User: How can a nanobody grip a surface where exposed greasy side chains lie among charged ones? The target is a bacterial S1 motif domain-containing protein.

Target sequence: MKRVEEITADIEVGKIYEGRVAKLMDFGAFVNILPGKDGLVHISQISDERVENVSDKLSEGEIVKVKVLEVDKQGRVRLSMKAANE

Starting nanobody: QLQLVETGGGLVKPGGSLRLSCVVSGFISGYYKDAWVRQAPGKELEWVSDIMDMVGVKYYADSVKGRFTISTDNAKNTLYLQMSSLKPEDTAVYYCARRVATPGGERYYWGQGTQVTVSS

Folding the sequences together gives this model.
């Protein structure tokens, strides 16, 4: 029986993903971009226009385009919807 | 487990300045929203300012805009509040708080507070 090693894709800074909105918060939204990998879209990164409430623009389960701005040493992922539309 | 300790409070005359520090010890993985909250004698807690870690976006209560500046030093795991043009109505116990958020939920951690007294 062969053991198959899958090469799991890592998150790439600067890449655009289609992700699913997993959780809304008052400060932004967690978006799932790969299996088991979530990032944060801060409320300031949702749109070029000012967003007063996250729930006015996003819904849980919604598919959104996001660009990876940063992955830090803790593995936290910062995402931007507005940067994905540039 | 996180512990937050505020320092830098004291007695200052109107128009003066103070810099509060909040040293965070320990580590919990997540996205941080750090805040200063104050409670004047006989009053409810009042949110003063917050900053979202990684993002760096800062917000201020209208009562302190232009006079207070929130900042962080991640190398020292420290949150600051620079207070200028202090007024008697700024007299309060000032608390720092860290909100740690993940897709699974959030937790809040509070310091014990530091007294700021603005008086002639």
């Amino acid at each position: 029986m062969k053991r198959v090693e899958e090469i799991t894709a890592d998150i790439e800074v600067g890449k655009i993903y289609e992700g699913r909105v997993a959780k809304l918060m008052d400060f932004g939204a967690f978006v799932n971009i790969l299996p088991g990998k979530d990032g944060l879209v801060h409320i300031s990164q949702i749109s070029d226009e000012r967003v007063e409430n996250v729930s006015d623009k996003l819904s849980e389960g919604e598919i959104v385009k996001v660009k990876v701005l940063e992955v830090d040493k803790q593995g936290r992922v910062r995402l931007s919807m507005k940067a994905a539309n540039e | 487990q996180l512990q937050l300790v505020e320092t830098g409070g004291g007695l200052v005359k109107p128009g003066g300045s103070l810099r509060l520090s909040c040293v965070v010890s320990g580590f919990i993985s997540g996205y941080y929203k750090d805040a200063w909250v104050r409670q004047a004698p006989g009053k409810e807690l009042e949110w003063v300012s917050d900053i979202m870690d990684m993002v760096g976006v800062k917000y201020y209560a209208d009562s302190v805009k232009g006079r207070f500046t929130i900042s962080t030093d991640n190398a020292k795991n420290t949150l600051y509040l620079q207070m200028s043009s202090l007024k008697p109505e700024d007299t309060a116990v000032y608390y720092c708080a860290r909100r740690v958020a993940t897709p699974g939920g959030e937790r809040y951690y509070w310091g014990q507070g530091t007294q700021v007294t603005v008086s002639s």

Model: It has to cover the nonpolar groups while leaving the charges with partners or water. Every structure and outcome here reflects a computed picture of the interface, with no laboratory measurement behind it. Numbering runs sequentially along each chain, following no antibody scheme.

At the start, Y31 in the binder's CDR1 loop lies against target F30, L40 and R76. CDR2 covers the area around target H42 and R78, while CDR3 reaches target D26, F27, F30 and D38. This design is the reference until a candidate outranks it.

User: What happens with K33→A in CDR1 and Y59→P in CDR2?

Model: The candidate ranks lower. K33 only grazes target D26, as Y59 does target H42, and the mutant cannot be placed reliably on the target. Proline may distort the backbone, but neither mutation is tested alone.

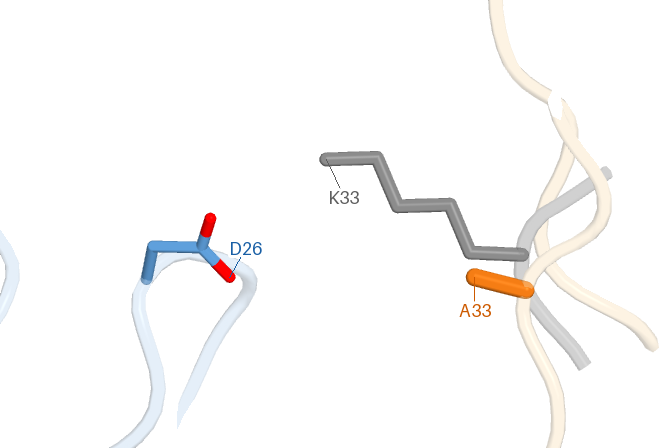
K33→A near target D26, with the old side chain gray, the new one orange and target residues blue. Each close-up shows one of several predicted models, with close polar atoms joined by dashes; a bond that most other predictions lack is treated as absent in the text.

User: And V55→A with Y59→N, both in CDR2?

Model: This pair comes out behind in the prediction. V55 rests against target H42 and R78, and Y59 skims H42. Smaller side chains may leave that patch uncovered, though there is no dependable model of the new contacts.

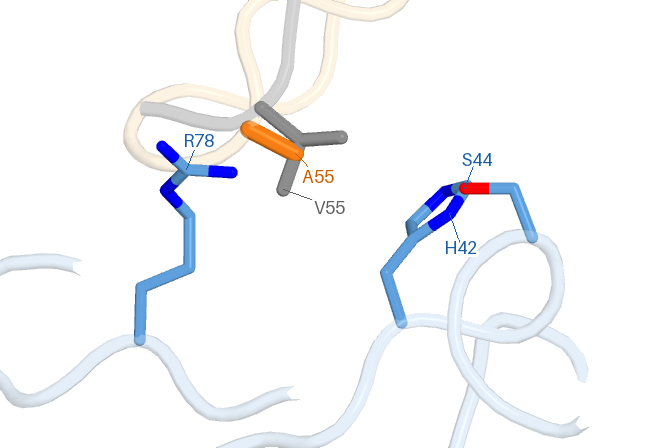
V55→A beside target H42, S44 and R78.

User: What about G30→S in CDR1 with R99→K in CDR3?

Model: It ranks far lower. The G30 backbone hydrogen-bonds to target R76, while R99 forms a salt bridge with target D26 and lies against target F27. The mutant's placement is uncertain, and either change could be responsible.

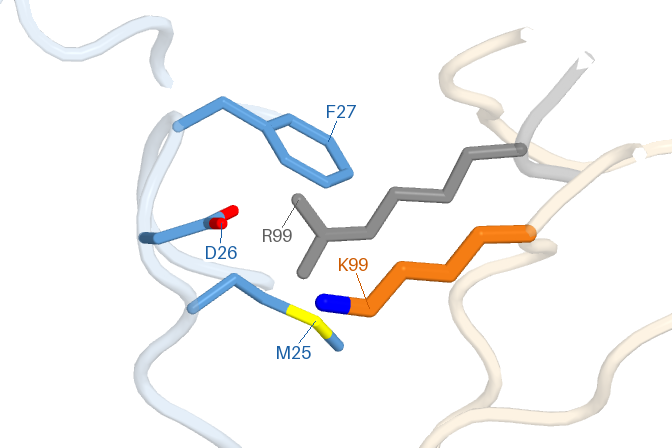
R99→K beside target M25, D26 and F27.

User: How does Y32→Q in CDR1 fare?

Model: It is expected to hurt. Tyrosine only brushes target Q74 and R76, yet with glutamine no convincing complex emerges. Perhaps the ring supports the shape of its own loop.

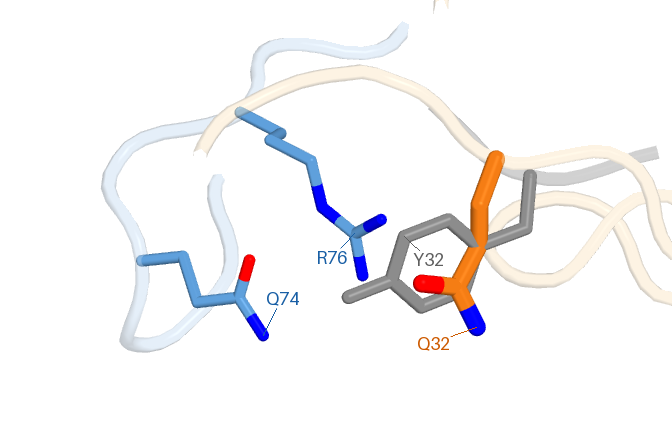
Y32→Q near target Q74 and R76.

User: What does V57→A do in CDR2?

Model: The candidate falls behind the reference. Valine leans on target H42, and alanine has less nonpolar surface to offer, but the modelled complex is too uncertain to confirm that explanation.

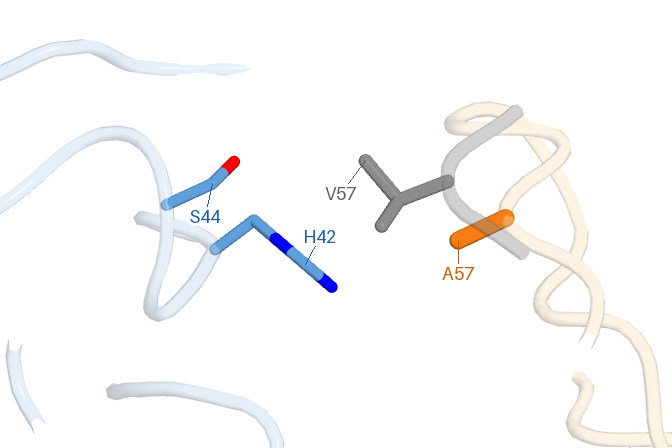
V57→A near target H42 and S44.

User: And V55→Q on its own?

Model: That ranks lower. A compact nonpolar group against target H42 and R78 becomes longer and polar, and the binder finds no clear position. Both candidates that replace this valine trail, suggesting its shape suits the spot.

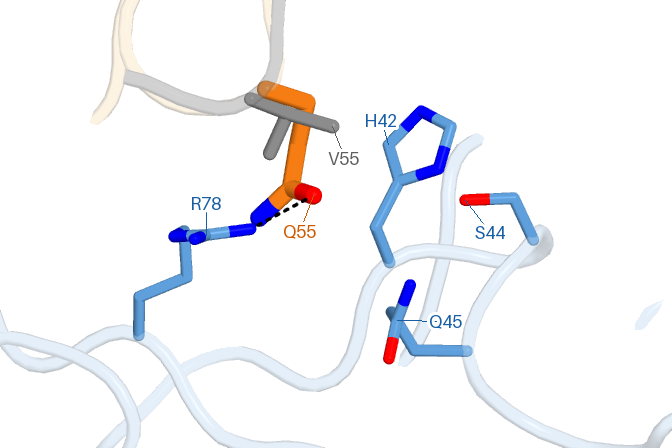
V55→Q with target H42, S44, Q45 and R78.

User: What about Y32→F?

Model: It comes out about level, so the starting design remains the reference. Phenylalanine keeps the light touch on target Q74 and R76, although binder F27 loses its contact with Q74. Set beside the glutamine result, this suggests that the ring matters more than the hydroxyl.

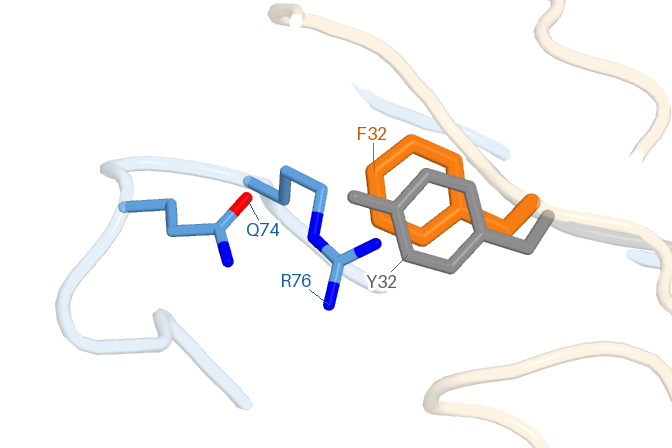
Y32→F near target Q74 and R76.

User: How does G104→Y in CDR3 compare?

Model: It comes out ahead and becomes the reference. Neither glycine nor tyrosine makes a lasting contact with the target, so contacts don't explain the gain. Replacing a flexible glycine might narrow the range of shapes the loop adopts.

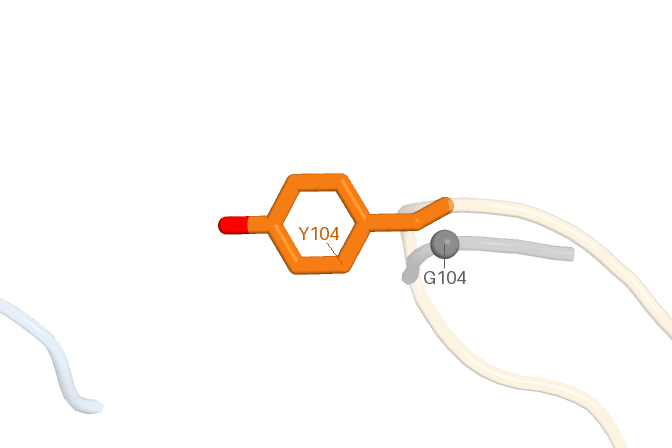
G104→Y, with no target residue close enough to be drawn.

User: What follows from M54→F in CDR2 and G105→T in CDR3?

Model: The candidate ranks far higher, and both mutations carry forward. M54 lies against target E70, D72, R76 and R78; in this model F54 trades E70 for V77. A flat ring plausibly fits well among the arginine side chains.

Position 105 has no consistent target contact before or after. Elsewhere, binder E106 now meets target M25, and binder D53 loses its salt bridge to target R76. With changes in both loops, the credit cannot be assigned to either mutation.

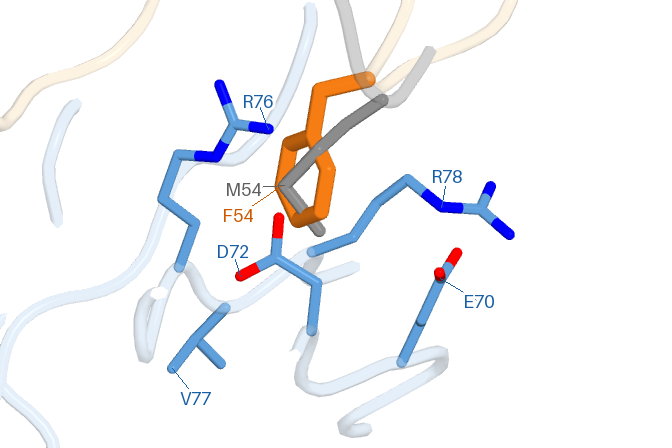
M54→F among target E70, D72, R76, V77 and R78.

User: And E106→D in CDR3?

Model: It is expected to help, and it joins the reference. Both acids sit against target M25, while a salt bridge that the preceding reference makes between binder K33 and target D26 disappears. The contacts offer no clear reason for the gain, though the shorter side chain may be easier to hold in place.

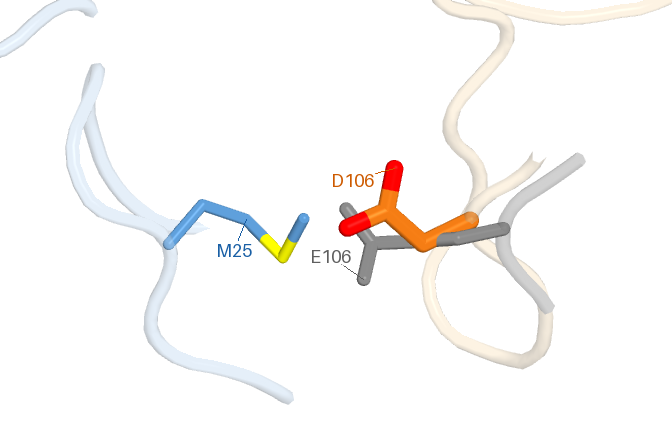
E106→D beside target M25.

User: What does R99→K do alone in this reference?

Model: It comes out far behind. Lysine keeps the salt bridge to target D26 and the contact with target F27, and binder K33 even regains its bridge to D26. Charge alone therefore seems insufficient. Arginine's flat guanidinium group may pair with the acid and cover the ring in a way that lysine's small amine cannot.

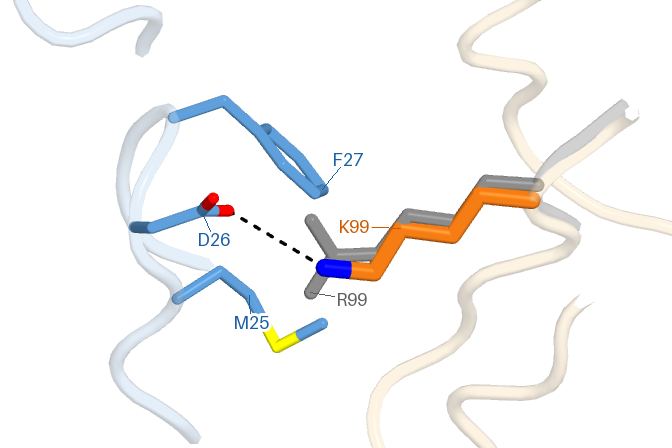
R99→K with target M25, D26 and F27.

User: How about D106→G?

Model: The prediction puts it far lower. Position 106 lets go of target M25, and binder R99 comes off target F27. New contacts from binder K33 to target D26 and binder M52 to target L40 don't compensate. Aspartate may help keep CDR3 seated, whereas glycine may loosen it.

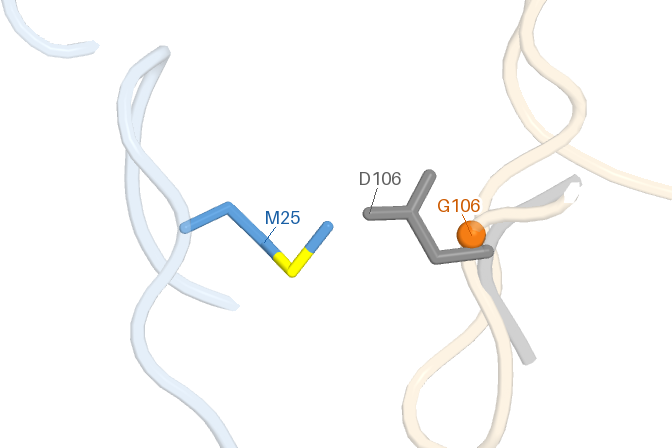
D106→G near target M25.

User: What happens with F54→D?

Model: It is expected to hurt a great deal. In the current reference, F54 touches target E70, D72, R76, V77 and R78, and its backbone hydrogen-bonds to R78. Aspartate retains only the interactions with R78. An acid might seem suited to arginines, but it gives up the broad surface and may be repelled by E70 and D72.

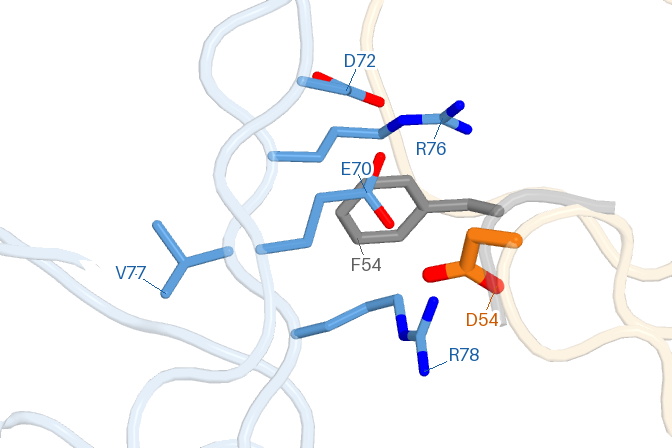
F54→D among target E70, D72, R76, V77 and R78.

User: And V57→Y?

Model: This candidate ranks lower. Tyrosine keeps valine's contact with target H42, presses against target S44 and hydrogen-bonds to S44 and Q45. Binder D53 also recovers its salt bridge to target R76. However, binder V55 loses H42, so the bulky ring may disturb its neighbor's fit. Added hydrogen bonds can also be worth little when they replace bonds to water.

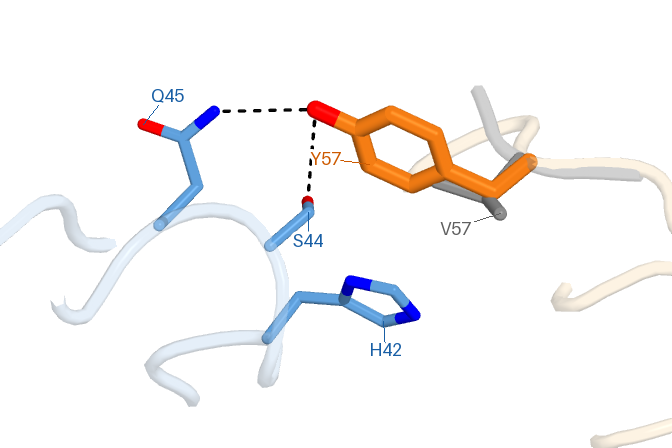
V57→Y beside target H42, S44 and Q45.

User: What about the binder's F27→Y in CDR1, with T102→I in CDR3?

Model: Together they come out behind. Binder position 27 slips to a glancing contact with target Q74, while position 102 only skims target F30 either way. Binder Y104 gains a hydrogen bond to the backbone of target A22 and a contact with target K23. The looser fit at Q74 may contribute, but the mutations' effects cannot be separated.

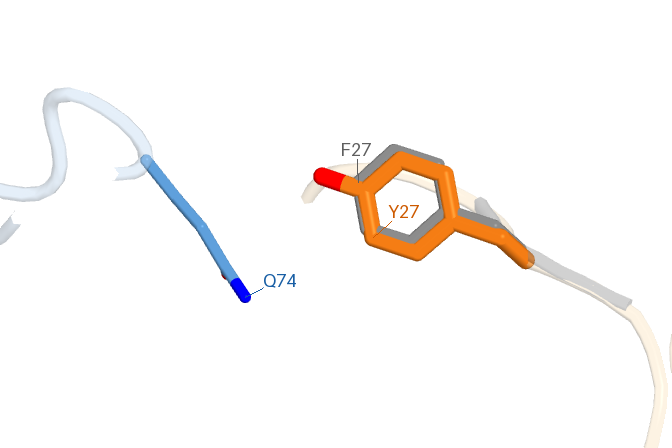
Binder F27→Y near target Q74.

User: How does V57→A fare in the current reference?

Model: It ranks about the same, so valine stays. Alanine scarcely reaches target H42, on which valine rests. The same mutation ranks lower in the starting design, which suggests that the changes elsewhere make this contact more dispensable.

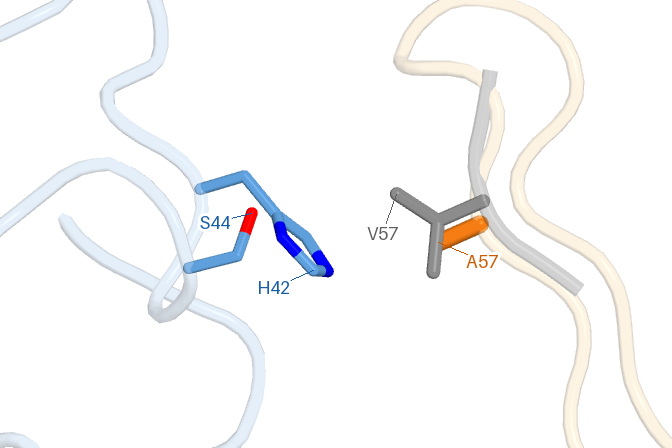
V57→A beside target H42 and S44.

User: Which design comes out best overall?

Model: The one carrying M54→F, G104→Y, G105→T and E106→D. It ranks far above the start, and its interface is predicted with confidence.

Its sequence: QLQLVETGGGLVKPGGSLRLSCVVSGFISGYYKDAWVRQAPGKELEWVSDIMDFVGVKYYADSVKGRFTISTDNAKNTLYLQMSSLKPEDTAVYYCARRVATPYTDRYYWGQGTQVTVSS

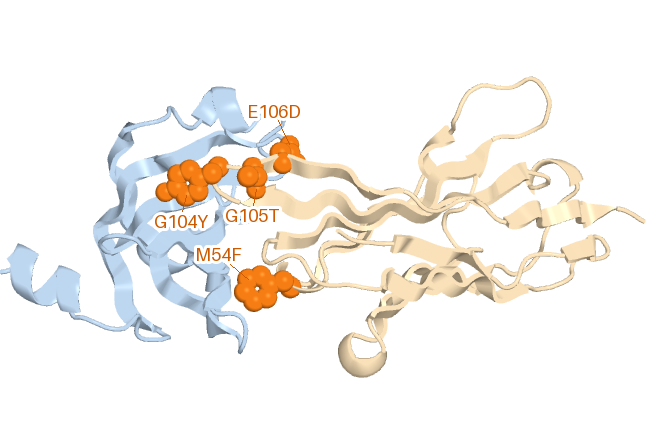
The whole final complex, with the target pale blue, the binder pale orange and side chains that differ from the start as orange spheres.

User: So what does this target want from a binder?

Model: The predictions favor flat side chains over its nonpolar surfaces, supported by well-placed polar bonds. In CDR1, Y31 covers target F30, L40 and R76 and hydrogen-bonds to the V77 backbone, while the G30 backbone bonds to R76. Binder M52, A101 and P103 add cover around target F27 and F30. None of these positions is varied alone, so their roles rest on the modelled structure.

The comparisons favor phenylalanine at binder 54 beside target R76 and R78, arginine at 99 against target D26 and F27, and aspartate at 106 against target M25. Near target H42, they favor valine at 55 and a small nonpolar residue at 57. An aromatic ring at 32 and tyrosine at 104 are also preferred, despite little direct contact.

The predictions argue most strongly against aspartate at 54, lysine at 99 and glycine at 106, and they also disfavor glutamine at 32 or 55 and tyrosine at 57.